# Nanobody variants against a DUF2620 domain-containing protein

The target was a DUF2620 domain-containing protein from Bacillota.

Target sequence: MIRIVIGGQMGKDDIKKTLVKLIGDKEVDIFIKNDLDAAMAIKNGEADYYIGACETGAGGALAMATALLGSTHTVTVASPSKVLSEEEIAEEINGKGKVAFGFTINTKDTVLPILVKYLVK

Starting nanobody, numbered sequentially along the chain: EVQLLESGGGEVQPGGSLRLSCAASGFTFSSYWMHWYRQAPGKQREWVSTIPPGGKTNYAESVKGRFTISRDNAKNTLYLQMSSLRAEDTAVYYCAREDDDNPDIMVWGQGTLVTVKP

Predicted complex (target, then binder):
Amino acid sequence: MIRIVIGGQMGKDDIKKTLVKLIGDKEVDIFIKNDLDAAMAIKNGEADYYIGACETGAGGALAMATALLGSTHTVTVASPSKVLSEEEIAEEINGKGKVAFGFTINTKDTVLPILVKYLVK
Amino acid sequence: EVQLLESGGGEVQPGGSLRLSCAASGFTFSSYWMHWYRQAPGKQREWVSTIPPGGKTNYAESVKGRFTISRDNAKNTLYLQMSSLRAEDTAVYYCAREDDDNPDIMVWGQGTLVTVKP
């Protein structure tokens, strides 16, 4: 069973609803925590993936995750200045082992389907 | 001091198997994310696999289904079971964990060489 923790600054309920719709009836546990607790859940092995959003893209979606896990495990997949392609997101997951994903909330419907495709299978 | 000592490398034929070990000391092994990386001649070091203290193990797509990462917390030892080895798996394999003070920096072992004969 894959365990997804939702952190970040905003939009957590919307992210959860979107993930539930995208995942369907696959066995995935999705839960919401504040940023610190979400990052700690990853670090302690209590969750497998972190997903979080912010408004402006200045790193607020991943602040605690990056501080605790390092940039080797975190990636901003979408910001006002750049949205990673599906191929780039797949490489961060499958080639670099990223487990914490941040984005600006306005990109939610673009990035969440891609994340589900590569994280939930 | 933190020490990571890899072993188990050697020469194998294509399709063969090897089990790498990484003996860890100087820290609470069971609490750490542990990683395998590899570096082929003339290439950059690349991620192979990760095992957190609990939860899901992850693999680079190039090794998924052929390699298995595991740990024995009682022995402070990280493992990589490699099977169906191919020529492109030839590399120096490193175990690693993040530095305590700066998680952007890895603490590396010295590496163990795996050679898959063509």
């Amino acid at each position: 069973m894959i365990r997804i923790v939702i952190g970040g600054q905003m939009g957590k309920d919307d992210i959860k609803k979107t993930l539930v719709k995208l995942i369907g009836d696959k066995e995935v546990d999705i839960f919401i925590k504040n940023d610190l607790d979400a990052a700690m859940a990853i670090k302690n092995g209590e969750a497998d993936y972190y997903i979080g959003a912010c408004e402006t893209g200045a790193g607020g979606a991943l602040a605690m995750a990056t501080a605790l896990l390092g940039s080797t495990h975190t990636v901003t997949v979408a910001s006002p200045s750049k949205v990673l392609s599906e191929e780039e997101i797949a490489e961060e997951i499958n080639g670099k082992g990223k487990v914490a994903f941040g984005f600006t909330i306005n990109t939610k419907d673009t990035v969440l389907p891609i994340l589900v495709k590569y994280l939930v299978k | 001091e933190v020490q990571l000592l890899e072993s188990g490398g050697g020469e194998v034929q294509p399709g063969g198997s090897l089990r790498l070990s990484c003996a860890a000391s100087g820290f609470t092994f069971s609490s750490y994310w542990m990683h395998w990386y590899r570096q082929a001649p003339g290439k950059q070091r690349e991620w192979v696999s990760t095992i957190p203290p609990g939860g899901k193990t992850n693999y680079a797509e190039s090794v998924k289904g052929r390699f298995t990462i595991s740990r024995d917390n009682a022995k402070n030892t990280l493992y990589l079971q490699m099977s169906s080895l191919r020529a492109e798996d030839t590399a120096v394999y490193y175990c690693a964990r993040e530095d305590d003070d700066n998680p952007d920096i890895m603490v590396w072992g010295q590496g163990t060489l795996v050679t898959v004969k063509p």

Every structure and every judgment about binding here came from computation, and none was measured in an experiment.

1. D104S was predicted to weaken binding relative to the starting design. In the nanobody's CDR3, D104 had hydrogen-bonded to both the backbone and the side chain of target loop residue S71. Serine is shorter and uncharged, but the variant could not be placed reliably, so the cause remained unclear.

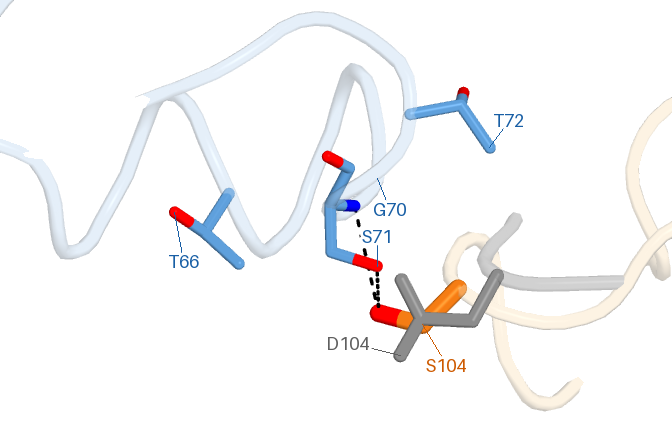
D104S near target T66, G70, S71 and T72, with the old side chain in gray, the new one in orange and target residues in blue. The close-ups each come from a single predicted structure, whose polar contacts are dashed; the text counts only contacts that most of the models share.

2. H35Y/Y59N left predicted binding about the same. In CDR1, tyrosine turned a glancing contact with target H73 into packing and a hydrogen bond, while CDR2 position 59 still only grazed target N94. Binder W33 also gained contact with target K43. These additions brought no evident benefit, and the starting design remained the running best.

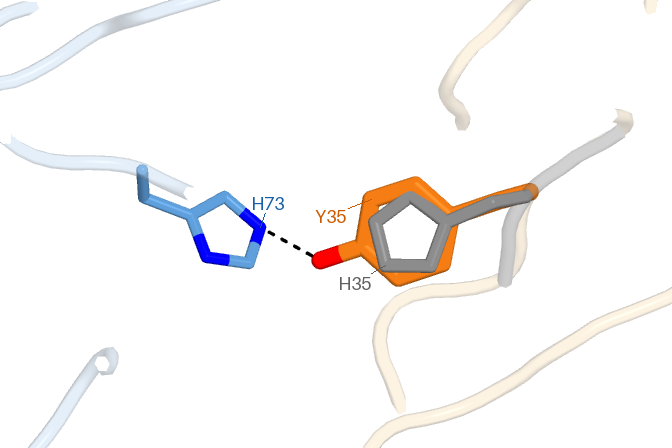
H35Y beside target H73.

3. W33F was expected to reduce affinity sharply. The CDR1 tryptophan had rested against target I42, H73 and V99 and hydrogen-bonded to the backbone of K43, in a target helix. The variant gave no dependable model, but phenylalanine is smaller and lacks the indole NH, suggesting that an aromatic ring alone was not enough.

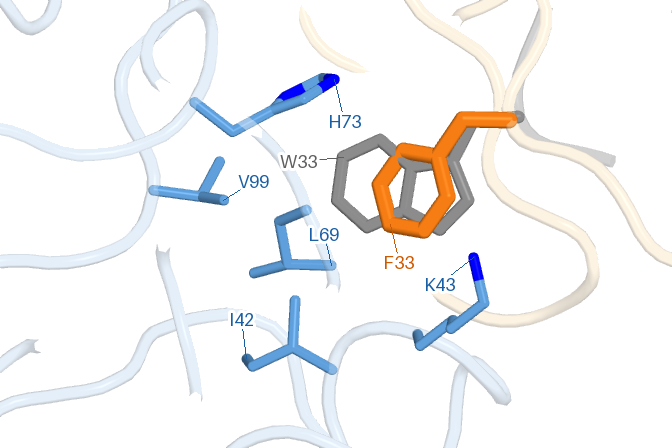
W33F among target I42, K43, L69, H73 and V99.

4. With W33I/D104S, predicted binding was much weaker. A short, branched side chain replaced the indole against target I42, H73 and V99, and the partner of target S71 changed too. The binding geometry was uncertain, and each position had already proved sensitive on its own.

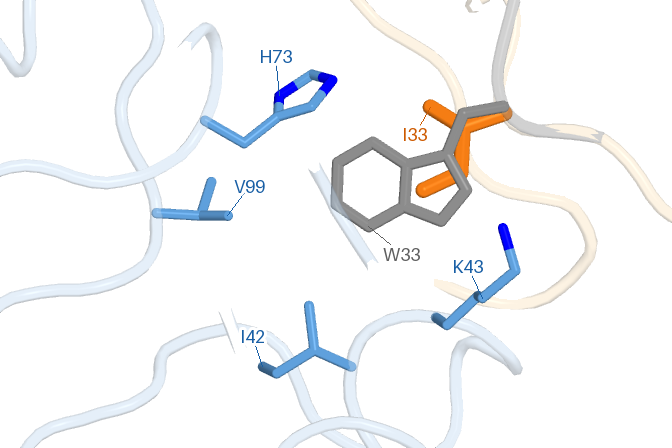
W33I overlaid on the earlier design's pose, with target I42, K43, H73 and V99.

5. W33D/M106T was predicted to be very harmful. Aspartate brought a charge to the largely nonpolar patch that binder W33 had covered, and threonine shortened the CDR3 side chain lying against target T72. Either could have cost packing, though no trustworthy structure emerged to show it.

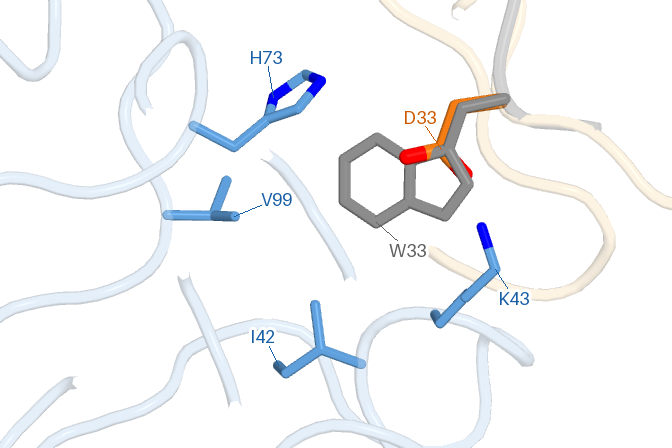
W33D superimposed on the earlier pose, with target I42, K43, H73 and V99.

6. The H35Q/G54Q variant was predicted to bind worse. Binder H35 had only brushed target H73, and G54 in CDR2 had skimmed target R3, N44 and G45. Glutamine may have been hard to fit in place of glycine, but such light contacts and an uncertain pose explained little.

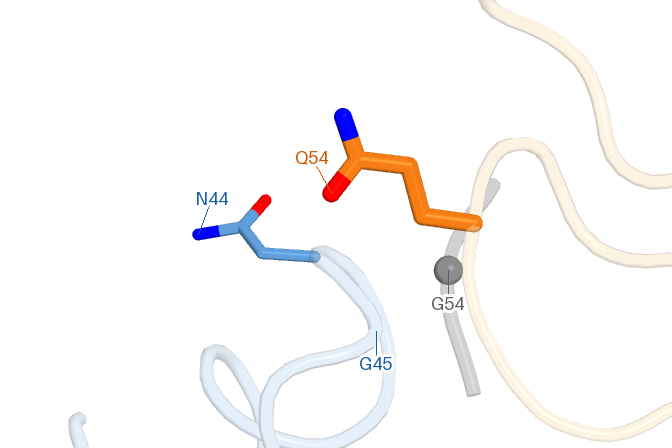
G54Q near target N44 and G45.

7. K56R/D104S was expected to enhance affinity and became the running best. In CDR2, K56 had lain against target I2, D48 and Y49, with a backbone hydrogen bond to D48. Arginine stayed against D48, formed a salt bridge with it and hydrogen-bonded to the backbone of target M1. Binder S104 kept the hydrogen bonds to target S71 and nestled against it. Since D104S alone had been unfavorable, the gain probably came from arginine, whose guanidinium group pairs well with a carboxylate.

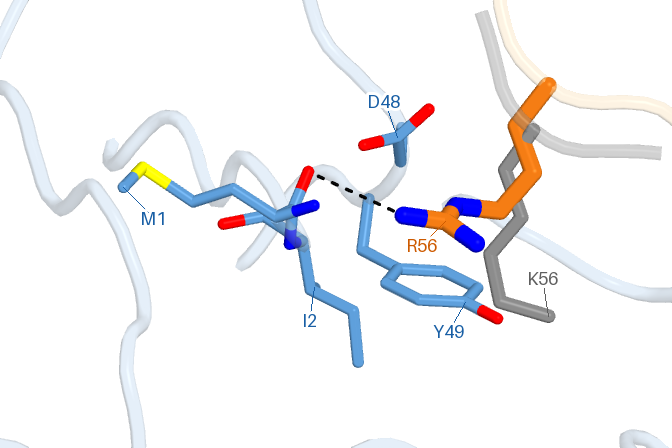
K56R with target M1, I2, D48 and Y49.

8. G55L/R56G made predicted binding much weaker than that of the new running best. It removed the side chain that paired with target D48 and added bulk where binder G55 had grazed target R3 and G45. Losing the salt bridge and reshaping CDR2 were both plausible causes, but the complex could not be modelled with confidence.

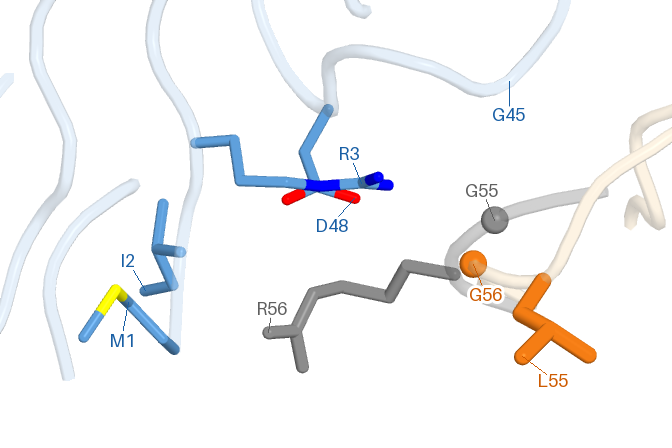
G55L and R56G with target M1, I2, R3, G45 and D48.

9. W33L/Y59F was predicted to bind far worse. Leucine is hydrophobic but offers neither the flat face that binder W33 had presented to target I42, K43 and H73 nor its hydrogen-bond donor. Binder Y59 had scarcely reached target N94. Earlier results made position 33 the likelier cause, although the new contacts were unresolved.

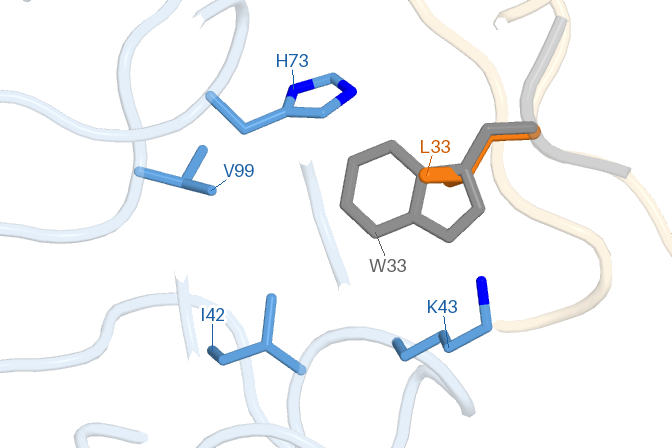
W33L laid over the earlier pose, with target I42, K43, H73 and V99.

10. E98R/S104G was expected to reduce affinity greatly. In CDR3, E98 had hydrogen-bonded to target H73, and S104 to target S71. The mutations reversed the charge of the former and removed the hydroxyl of the latter, plausibly loosening the hold on this target loop. No reliable placement was found.

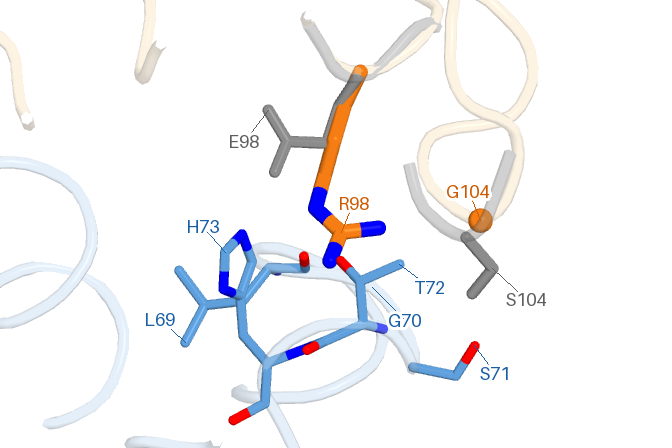
E98R and S104G on the earlier pose, with target L69, G70, S71, T72 and H73.

11. P53T/M106L was predicted to be helpful, and both mutations were carried forward. In CDR2, proline had lightly touched target K43, and threonine extended that faint contact to N44 and G45. Leucine did not steadily keep methionine's contact with target T72. Elsewhere, binder W33 gained packing against target L69, while framework E61 lost a salt bridge to target K121. These mixed changes did not clearly explain the gain, and neither mutation could be credited alone.

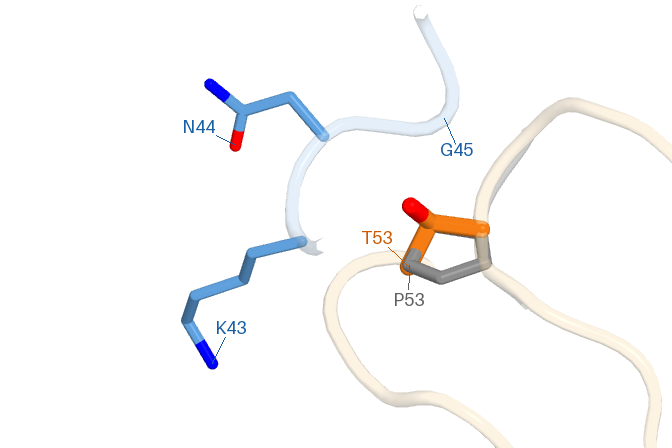
P53T beside target K43, N44 and G45.

12. For W33E/P103I, predicted binding was far weaker. Binder W33 had by now spanned target I42, K43, L69, H73 and V99, a surface probably ill suited to a carboxylate. In CDR3, P103 had sat against target G70, and isoleucine removed its backbone constraint. The resulting arrangement was too uncertain to interpret.

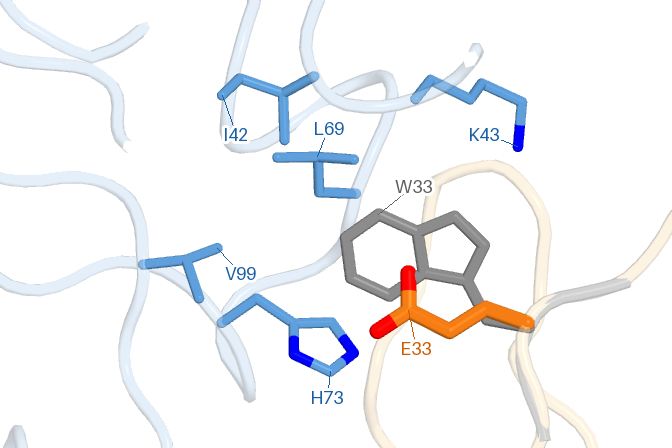
W33E overlaid on the earlier pose, with target I42, K43, L69, H73 and V99.

13. P52F made predicted binding much stronger and joined the running best. Proline at this CDR2 position had made no consistent target contact, whereas phenylalanine just reached target V99. Binder W33 lost its packing against V99, and binder R56 lost a backbone hydrogen bond to target D48 and came near the like-charged target R3. The contacts did not account for so large a gain. The ring may have filled space near V99, or removing proline may have let CDR2 settle differently.

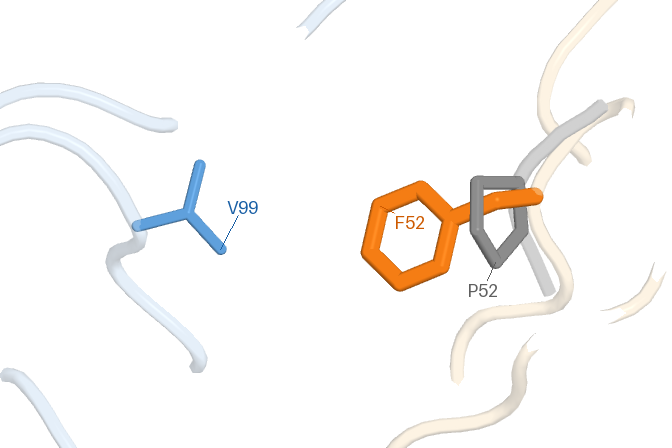
P52F beside target V99.

14. Y59H/E98R was predicted to be very harmful. Binder Y59 had made only marginal contact with target N94, while binder E98 had hydrogen-bonded to target H73. There was no dependable pose, but E98R had now fared badly with different partners, hinting that a long, positive side chain did not suit this site.

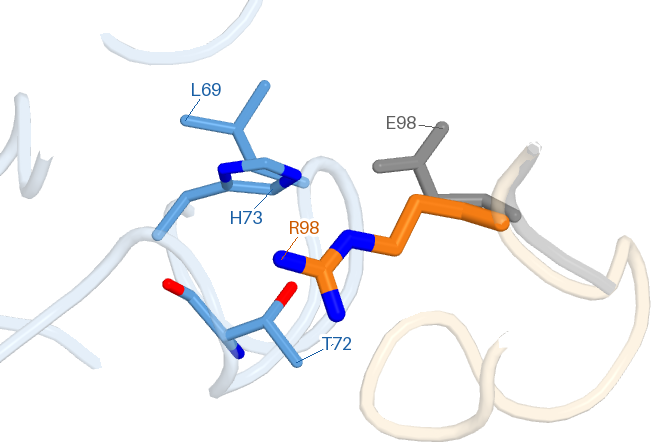
E98R superimposed on the earlier pose, with target L69, T72 and H73.

15. R56Y was expected to reduce affinity substantially. Tyrosine lay against target D48 and Y49, hydrogen-bonded to Y49 and removed the like-charge approach to target R3. Binder F52 also settled more closely against target V99. The salt bridge to D48 was gone, however, suggesting that this charge pair was worth more than the new contacts.

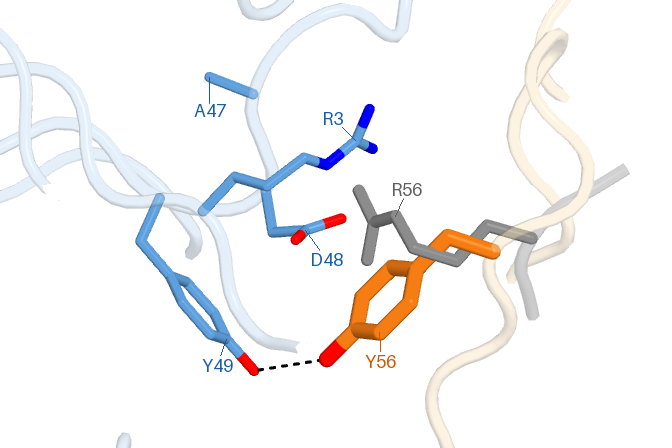
R56Y with target R3, A47, D48 and Y49.

16. The E98D/N102D variant was predicted to bind much worse. Binder D98 still hydrogen-bonded to target H73, and CDR3 position 102 had no stable target contact before or after. Binder P103 even gained contact with target L68, and binder S104 a backbone hydrogen bond to target T72. The contacts left the loss unexplained, though the shorter reach at 98 or the added charge at 102 may have mattered.

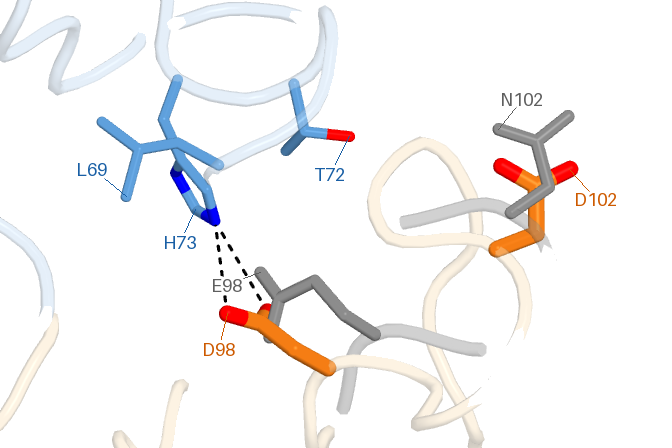
E98D and N102D with target L69, T72 and H73.

17. Predicted binding was far weaker with P103F/S104H. Binder P103 had fitted against target L69 and G70, and binder S104 against target G70 and S71, hydrogen-bonding to the latter. Larger rings may have crowded this close approach, although the variant could not be positioned well enough to tell.

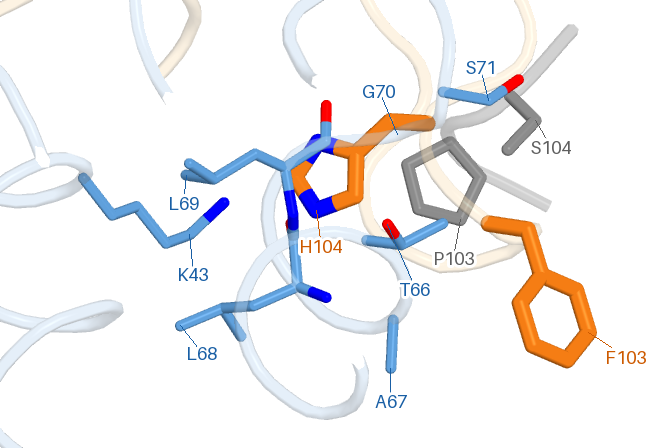
P103F and S104H on the earlier pose, with target K43 and the stretch from T66 to S71.

18. H35L/E98T was expected to reduce affinity markedly. Leucine, like histidine before it, only brushed target H73, while threonine lost the hydrogen bond that glutamate had made to that residue. New packing between binder P103 and target L68 did not compensate. The missing bond was a plausible cause, but the mutations were not tested separately.

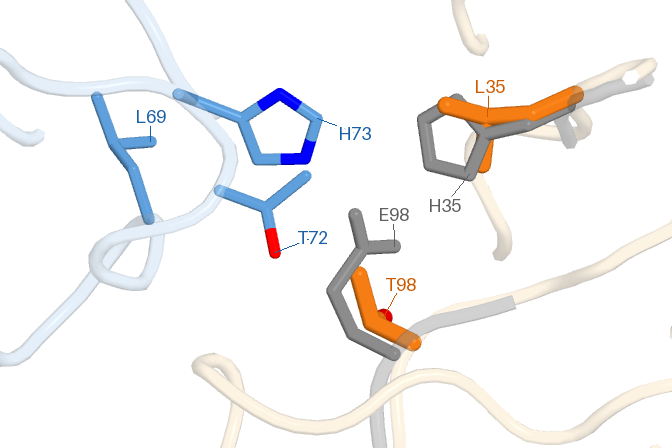
H35L and E98T with target L69, T72 and H73.

19. W33S/S104Y was predicted to be strongly harmful. Serine removed most of the surface that binder W33 had offered to target I42, K43, L69 and H73, while tyrosine added bulk at the site facing target G70 and S71. Lost packing and crowding were both possible, but no reliable structure distinguished them.

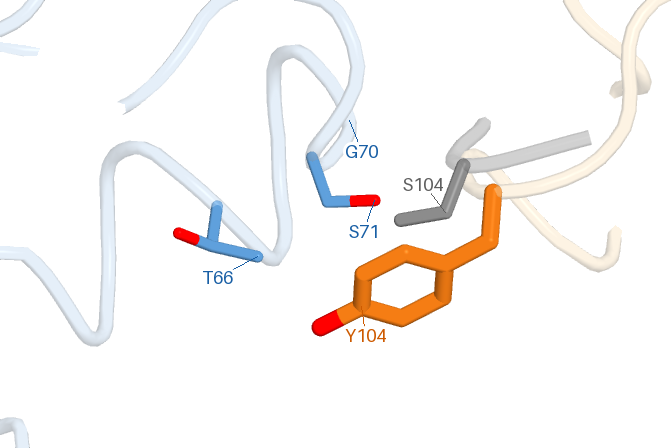
S104Y laid over the earlier pose, with target T66, G70 and S71.

The best design overall came from trial 13 and carried P52F/P53T/K56R/D104S/M106L. It was predicted to bind far better than the start, and its interface was modelled with confidence.

Final sequence: EVQLLESGGGEVQPGGSLRLSCAASGFTFSSYWMHWYRQAPGKQREWVSTIFTGGRTNYAESVKGRFTISRDNAKNTLYLQMSSLRAEDTAVYYCAREDDDNPSILVWGQGTLVTVKP

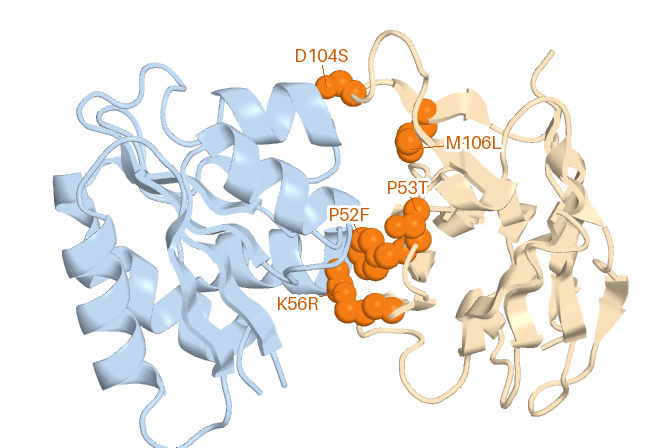
The whole final complex, with the target in pale blue, the binder in pale orange and side chains that differ from the start as orange spheres.

The predictions favored tryptophan at binder position 33, spread across target I42, K43, L69 and H73, and arginine at 56, paired with target D48. Along target L69 to H73, they favored glutamate at binder 98 for its hydrogen bond and compact residues at 103 and 104, the latter able to hydrogen-bond to target S71. Binder L106 lay against target T72 in the final model. The framework also took part, with W47 against target G95, K96 and G97 and the E61 backbone bonded to that of target N94, though neither position was varied. In CDR2, phenylalanine was strongly preferred to proline at 52 despite little direct contact.

The predictions disfavored every variant that replaced binder W33 or E98, removed the positive charge at 56 or put bulky residues at 103 or 104, although much of that evidence came from paired mutations. They favored keeping the broad indole, the salt bridge and the close polar fit of CDR3 over trading them for extra contacts nearby.